A minibinder against a bacterial BrnT family toxin

The starting design is a 91-residue helical minibinder that lays its first helix against a BrnT family toxin, the target. All structures and outcomes here are computed, and none is measured.

Target sequence: MDFEWDEKKELANKKKHGVSFLEASEVFADELSSCVRDPDHSDEEERFLLFGASLKGNFLVVSFTERLETIRIISARPMTRLERNTYEQ

Starting design: MSRREKLLRLLRKMYRRVKRLIAMTGVLSKVDPESSERFKRELDSITSKYVKLLLEAPEEELERVYEEADRELRELERRIKERYDEVTRAQ

Modelled complex:
């Protein structure tokens, strides 16, 4: 499993959400994470949402695609209070 | 439970841990690809060893062999995390 991302998109994401894509990649090591298909499919590739915790303990939502053995991170943000309540139950 | 059912249960448990470690080596690779490559080889070696041992073990030894695998995988996890913390702290 390898990670990749667009550096320009990471910078925009850090400015908007305060989350690096390195920290977002840590969520993939969370045993308790949940993955769902992103229902917004205007693009040619299927997108997924990963709900889980970083190694620092921050609760994140990570948008990604998968190509062969590579995970491409598209965006990452903190969970909302409602999402966190659902995840922790 | 049959030997086959016990074996499959233990293999699923072991591969869940292996999948987490694969993810952790992927994370480490972004900041220290050389260490990540070494840890990936260690993980492959441990996994290959214990898959073979579990497949060969008699039913009464399956849990003990699994516990040995689990200890080695947890030790590897601690080492990967220690290296990751070291590299990301050192900047």
């Amino acid at each position: 499993m390898d990670f990749e991302w667009d550096e320009k998109k990471e910078l925009a994401n850090k400015k908007k959400h305060g989350v690096s894509f390195l920290e977002a990649s840590e969520v993939f090591a969370d045993e308790l994470s949940s993955c769902v298909r992103d229902p917004d499919h205007s693009d040619e590739e299927e997108r997924f949402l990963l709900f889980g915790a970083s190694l620092k303990g921050n609760f994140l939502v990570v948008s990604f695609t998968e190509r062969l053995e590579t995970i491409r991170i598209i965006s990452a943000r903190p969970m909302t209070r409602l999402e966190r309540n659902t995840y922790e139950q | 439970m049959s030997r086959r059912e016990k074996l499959l249960r233990l293999l699923r448990k072991m591969y869940r841990r292996v999948k987490r470690l694969i993810a952790m080596t992927g994370v480490l690779s972004k900041v220290d690809p050389e260490s990540s490559e070494r840890f990936k080889r260690e993980l492959d070696s441990i996994t290959s060893k214990y898959v073979k041992l579990l497949l060969e073990a008699p039913e009464e030894e399956l849990e003990r062999v699994y516990e040995e695998a689990d200890r080695e995988l947890r030790e590897l996890e601690r080492r990967i995390k220690e290296r990751y913390d070291e590299v990301t702290r050192a900047q």

Along that helix, Arg20 rests on target Ala29 and Glu31, Ile22 on Met1, Ala23 on Phe28 and Ala29, and Val27 on Phe3, Ser25 and Glu26. Binder Lys30 hydrogen-bonds to the backbone of target Phe3 and lies against Phe3, Trp5 and Leu22, the last also touched by binder Val31. From the second helix, Lys40 forms a salt bridge with target Asp2. From the third, Tyr84 hydrogen-bonds to target Glu26 and leans on it and on Leu55.

Each round makes replacements in the incumbent, the best design so far, which stays unless a variant surpasses it.

Round 1. How does G26P compare with the incumbent in affinity?

Prediction: It falls far short. Binder Gly26 only grazes target Met1 and Phe3, but with proline no reliable complex is modelled. Proline lacks a backbone amide hydrogen and probably distorts the first helix.

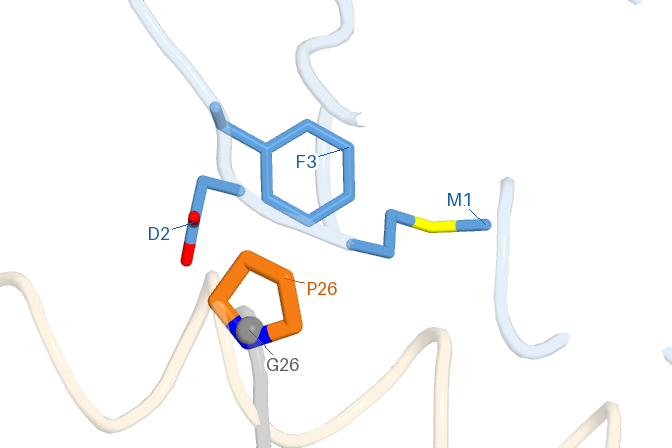
G26P overlaid on the incumbent's pose near target Met1, Asp2 and Phe3, with the old side chain gray, the new one orange and target residues blue. These views use one predicted model apiece and draw its polar contacts as dashes; the discussion ignores those that don't recur across predictions.

Round 2. Is complex formation favored or disfavored by K30E?

Prediction: Strongly disfavored, with no dependable pose. Glutamate is shorter than lysine and cannot donate its hydrogen bond to the target's Phe3 backbone, a likely cause.

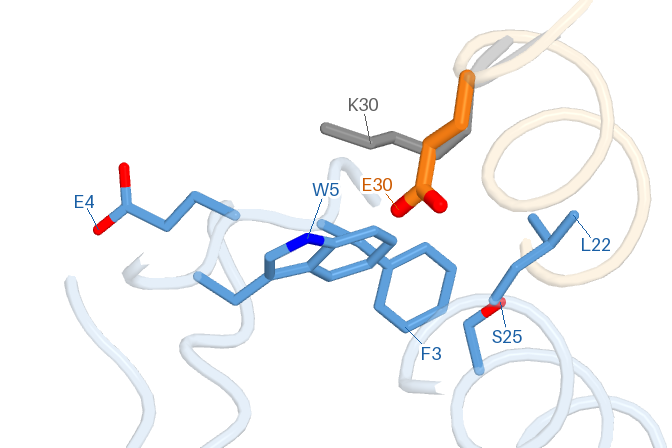
K30E overlaid on the incumbent's pose, with target Phe3, Trp5 and Leu22.

Round 3. Would one anticipate weaker binding with Y84M?

Prediction: Yes, much weaker, and the binder's placement becomes uncertain. Methionine is hydrophobic but offers neither tyrosine's hydroxyl for target Glu26 nor its flat ring for Leu55. Either loss could matter.

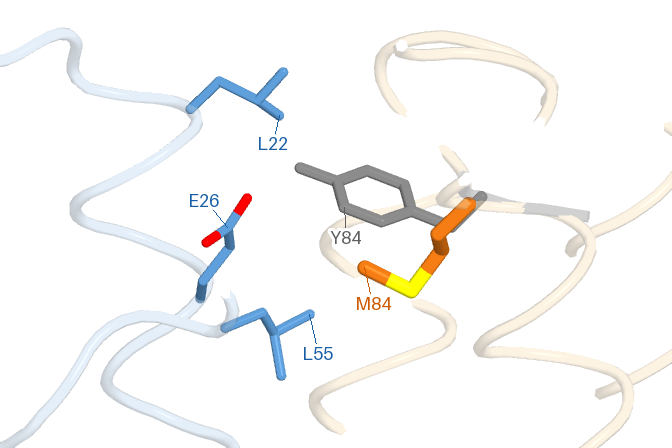
Y84M overlaid on the incumbent's pose, with target Leu22, Glu26 and Leu55.

Round 4. Would I22V compromise the binder's hold?

Prediction: Unlikely; the hold stays about the same. The smaller valine only brushes target Met1, suggesting that isoleucine's fuller contact contributes little. The incumbent keeps Ile22.

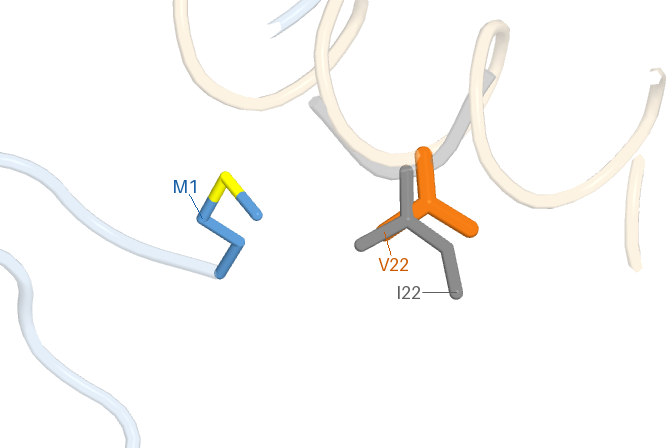
I22V beside target Met1.

Round 5. Does K30W hurt binding?

Prediction: Yes, badly, and no convincing pose emerges. Tryptophan could suit the hydrophobic surface of target Phe3, Trp5 and Leu22, but its rigid ring probably cannot reach the backbone as slender lysine does.

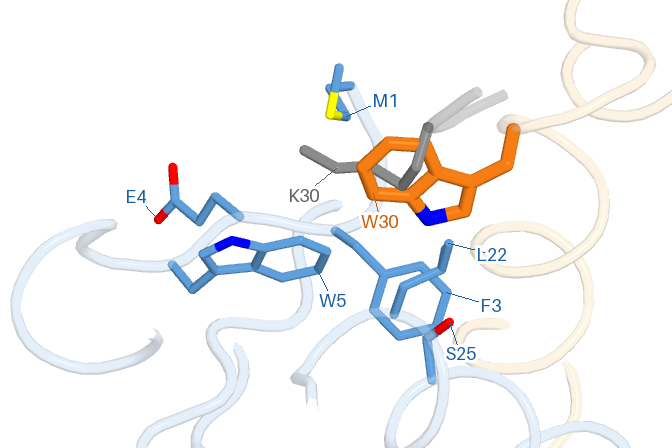
K30W with target Phe3, Trp5 and Leu22.

Round 6. Is V31L+T88M a poorer binder than the incumbent?

Prediction: Yes, far poorer, with no settled placement. Binder Val31 sits against target Leu22, which Thr88 skims from the third helix. Larger side chains may crowd this spot, though neither replacement can be blamed alone.

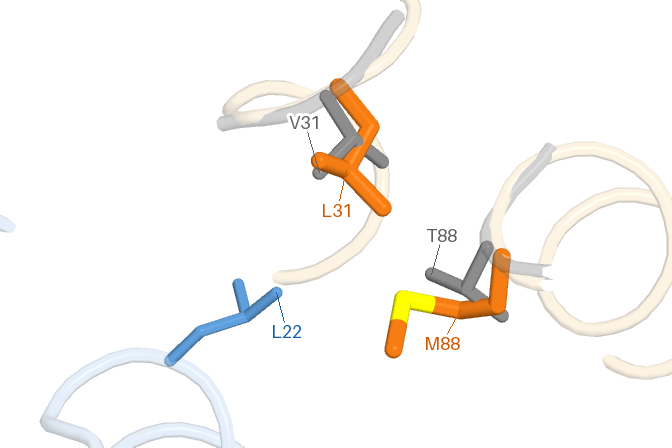
V31L+T88M beside target Leu22.

Round 7. Where does R17E+A23S stand against the incumbent in affinity?

Prediction: Far below it, and the docking is unreliable. In the first helix, Arg17 just reaches target Glu31, which glutamate could repel. Serine brings a polar hydroxyl to where Ala23 meets the target's nonpolar Phe28 and Ala29. Both are plausible costs.

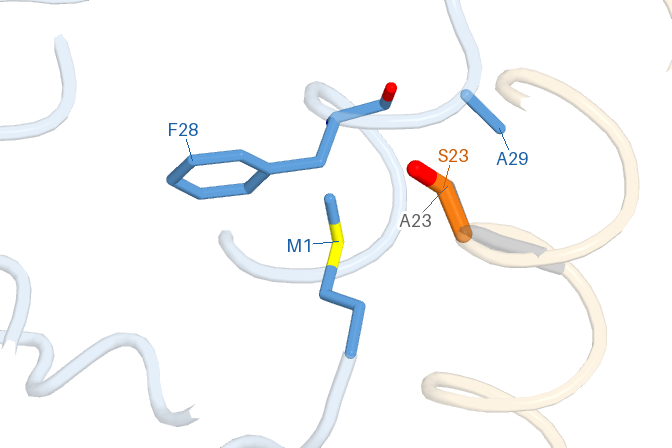
A23S overlaid on the incumbent's pose, with target Met1, Phe28 and Ala29.

Round 8. Does R17N+R20N favor or disfavor the complex?

Prediction: It strongly disfavors it, leaving no trustworthy pose. The short, neutral asparagines remove positive charge near target Glu31 and probably cannot reproduce the reach of binder Arg20 across Ala29.

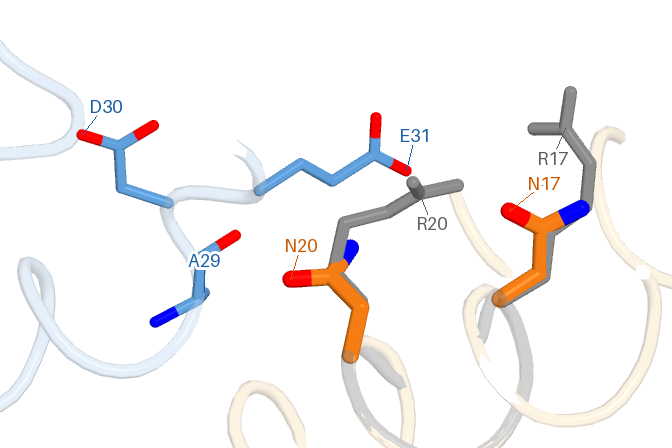
R17N+R20N overlaid on the incumbent's pose, with target Ala29, Asp30 and Glu31.

Round 9. Should one expect L11I+A23R to bind less well?

Prediction: Yes, far less well, with the pose in doubt. Leu11, in the first helix, has no steady target contact. The likelier culprit is a long, charged arginine in alanine's place against target Phe28 and Ala29, although an effect on the binder's fold remains possible.

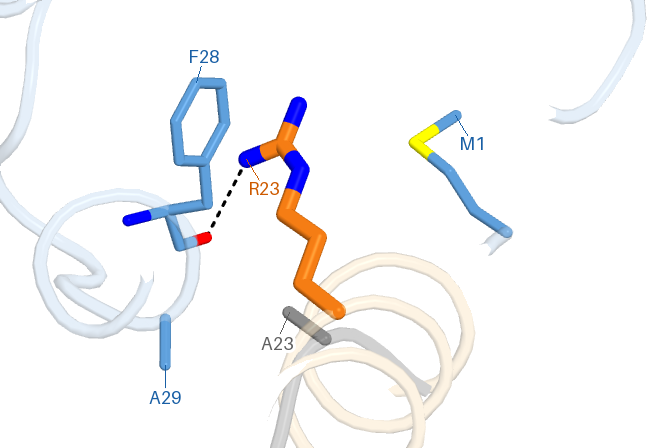
A23R with target Met1, Phe28 and Ala29.

Round 10. Is R20Y+K30Y likely to loosen the hold?

Prediction: Yes, greatly; no credible complex is modelled. Neutral rings displace the flexible, positive binder side chains at target Glu31 and the Phe3 backbone. The result fits the earlier losses at Lys30 but does not isolate either replacement.

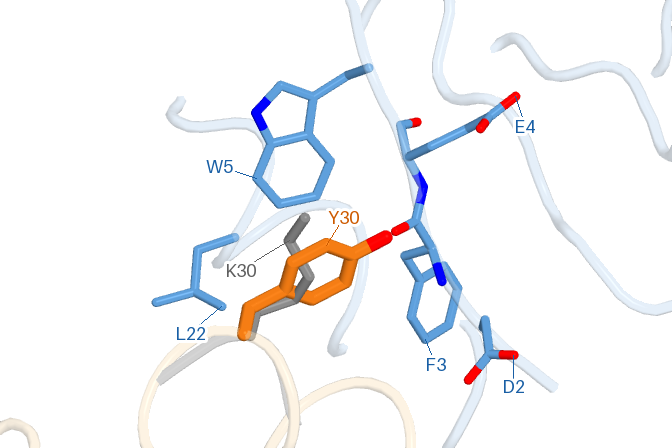
K30Y overlaid on the incumbent's pose, with target Phe3, Trp5 and Leu22.

Round 11. Does binding suffer with A23L+K40E?

Prediction: Yes, severely, and the arrangement becomes uncertain. Leucine may be too large for alanine's place at target Phe28, while glutamate turns the Lys40 salt bridge with target Asp2 into a possible repulsion. Their shares cannot be separated.

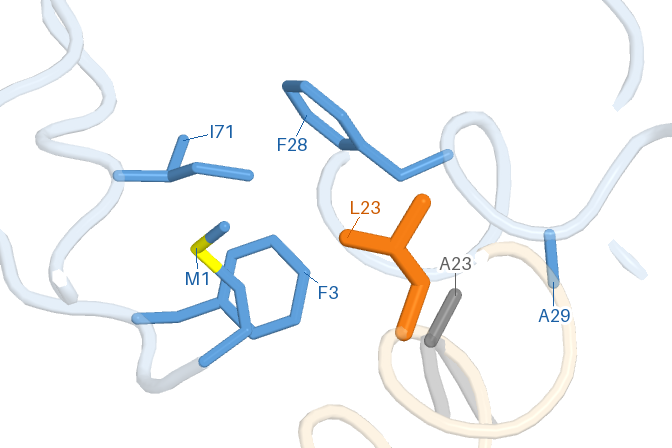
A23L with target Met1, Phe3, Phe28 and Ala29.

Round 12. Does R20D make a poorer binder?

Prediction: Yes, much poorer, with no reliable pose. This lone replacement points to Arg20 itself. Aspartate probably falls short of target Ala29 and sets a negative charge near Glu31.

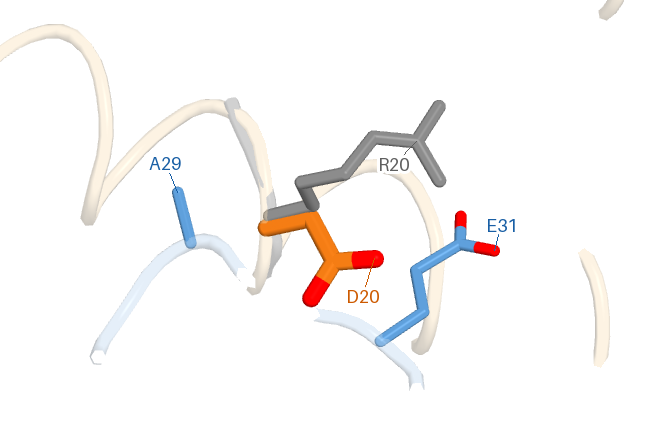
R20D overlaid on the incumbent's pose, with target Ala29 and Glu31.

Round 13. How does L55E compare with the incumbent in affinity?

Prediction: It outperforms it and is carried forward. The binder's own position 55, in the second helix, has no steady target contact as leucine or glutamate. Binder Tyr84 gains packing against target Leu22, but the contacts do not explain how this replacement helps.

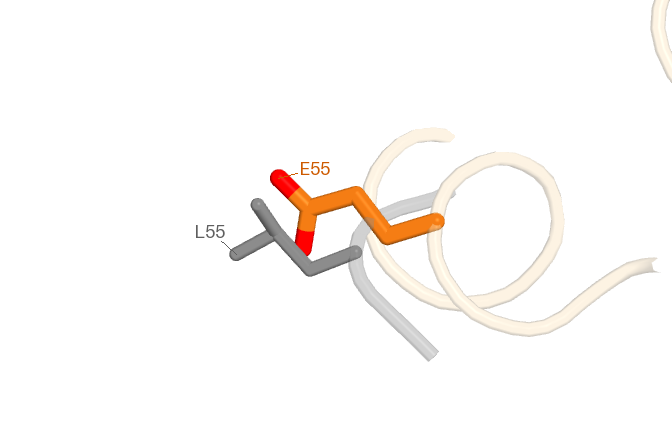
L55E, with no target residue near enough to be drawn.

Round 14. Is complex formation favored or disfavored by I22L?

Prediction: Disfavored. Ile22 now only grazes target Met1, as does leucine. Elsewhere, binder Arg20 loses the incumbent's hydrogen bond to the target's Ala29 backbone, and Tyr84 loses its contact with target Leu22. A small shift in seating may be responsible.

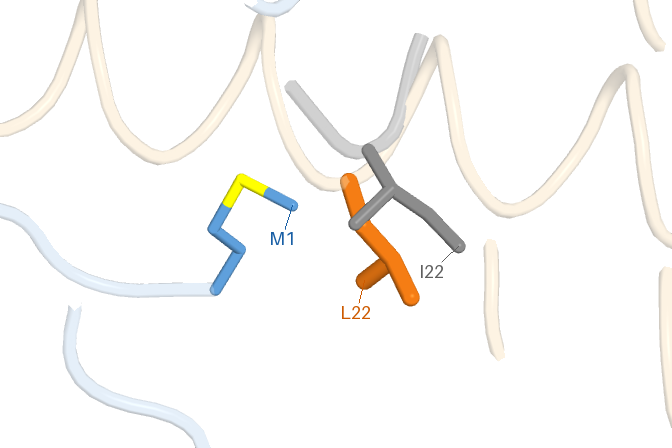
I22L beside target Met1.

Round 15. Would one anticipate weaker binding with R16V+G26M?

Prediction: Yes, much weaker, despite new contacts. In the first helix, Val16 presses on target Glu31, which Arg16 hardly touched, and Arg17 gains a salt bridge to it. Met26 covers target Met1, Asp2 and Phe3, where glycine made only glancing contact. However, binder Val27 loses target Phe3 and Lys40 loses Asp2. Methionine may wedge the surfaces apart, though it is not tested alone.

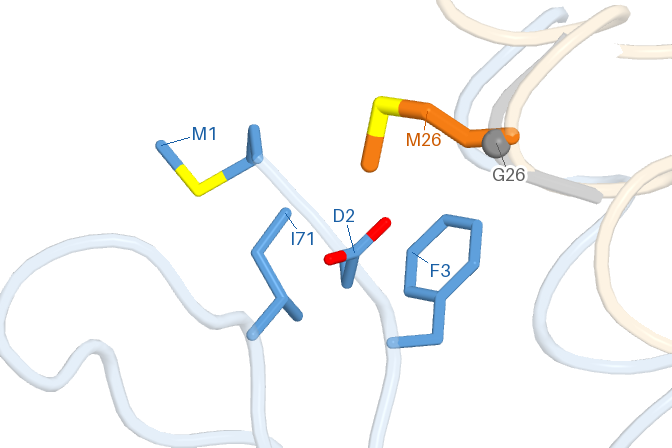
G26M with target Met1, Asp2, Phe3 and Ile71.

Round 16. Would I22S+K81L compromise the hold?

Prediction: Unlikely; the hold tightens, and both replacements enter the incumbent. Ser22 hydrogen-bonds to the backbone of target Met1, which isoleucine merely brushed, and binder Ala23 now meets Met1 too. In the third helix, Leu81 rests on target Leu55 as lysine did, plausibly a better hydrophobic match. Either may supply the gain, which comes although Lys30 stops packing against target Phe3 and Tyr84 against target Leu22.

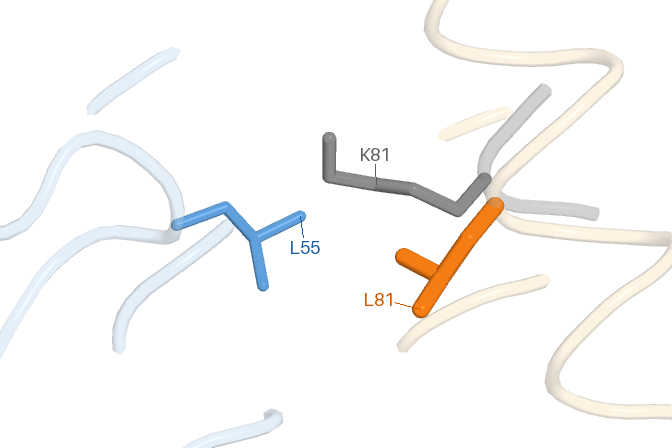
K81L beside target Leu55.

Round 17. Does K30H+Y84W hurt binding?

Prediction: Yes, badly, and no dependable pose remains. Histidine probably lacks lysine's reach to the target's Phe3 backbone, while tryptophan is bulkier than tyrosine and has no hydroxyl for target Glu26. Both positions have proved sensitive individually, so either could account for this.

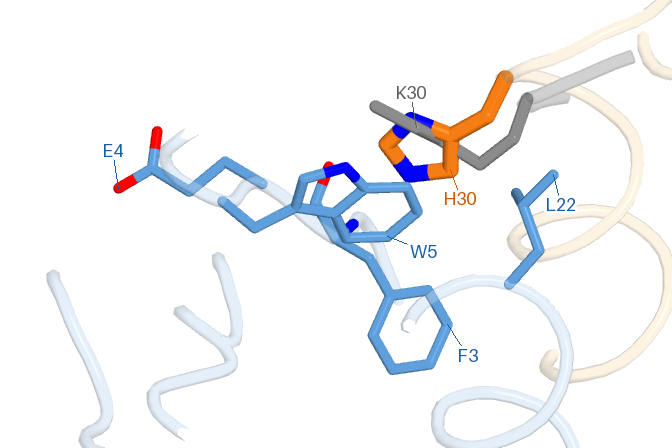
K30H with target Phe3, Trp5 and Leu22.

Round 18. Is M24L+T88K a poorer binder than the incumbent?

Prediction: No, it is a better one and becomes the incumbent. In the first helix, Met24 scarcely reaches target Ala29, whereas Leu24 settles against both Ala29 and Leu55. Binder Thr88 has no steady contact by now, but Lys88 forms a salt bridge with target Glu26. Binder Val27 loses target Phe3. Added packing and charge pairing may both help.

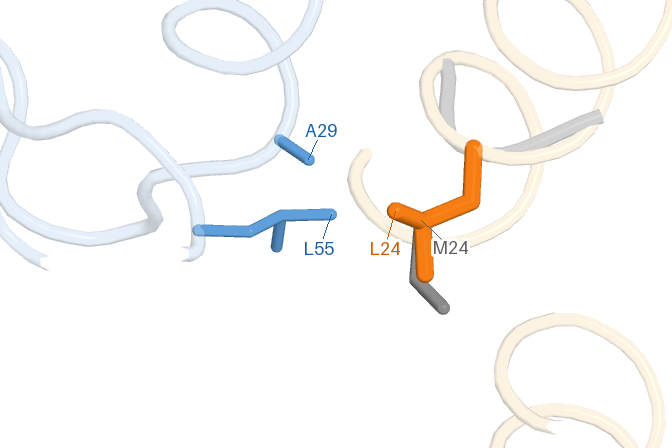
M24L with target Ala29 and Leu55.

Round 19. Where does S48E+P58S stand against the incumbent in affinity?

Prediction: It matches it closely and is not kept. Neither binder position 48, in the second helix, nor 58, in a loop, steadily touches the target before or after, which probably explains the indifference.

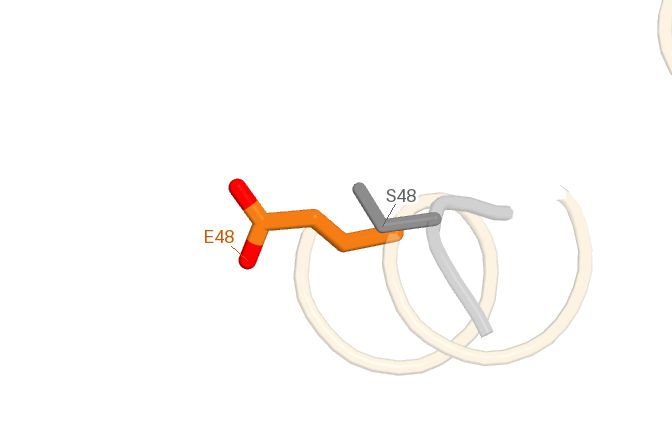
S48E, with no target residue within drawing range.

The best design overall carries I22S+M24L+L55E+K81L+T88K. It is predicted to bind far better than the start, with a confidently modelled interface.

Final design: MSRREKLLRLLRKMYRRVKRLSALTGVLSKVDPESSERFKRELDSITSKYVKLLEEAPEEELERVYEEADRELRELERRILERYDEVKRAQ

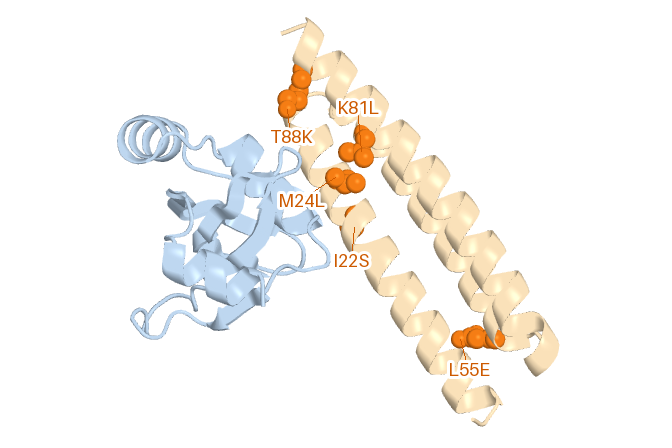
The whole final complex, with the target pale blue, the binder pale orange and side chains that differ from the start as orange spheres.

Against this target, the predictions favor keeping binder Lys30, long and slender, to reach the target's Phe3 backbone across Trp5 and Leu22. They favor Tyr84, with a hydroxyl for target Glu26 and a ring for Leu22 and Leu55, and Arg20 for the Ala29 backbone and Glu31. These positions have the clearest support, since single replacements at each sharply weaken predicted binding.

Around them, the favored design meets acidic target residues with positive side chains: Arg17 at Glu31, Lys40 at Asp2 and Lys88 at Glu26. Binder Leu24 and Leu81 cover target Leu55, Val27 lies on Ser25 and Glu26, and Val31 on Leu22. Small residues line the approach to target Met1, Phe3 and Phe28: Ser22 with its backbone hydrogen bond, Ala23 and Gly26. Much of this evidence comes from paired replacements, and the predicted benefit of binder Glu55 remains unexplained.

The predictions argue against acids or rings at binder position 30, aspartate at 20, leucine at 22, proline at 26 and methionine at 84. More tentatively, they discourage bulk at 23, 26 and 31, a polar group at 23, and negative charge facing the target's acidic residues.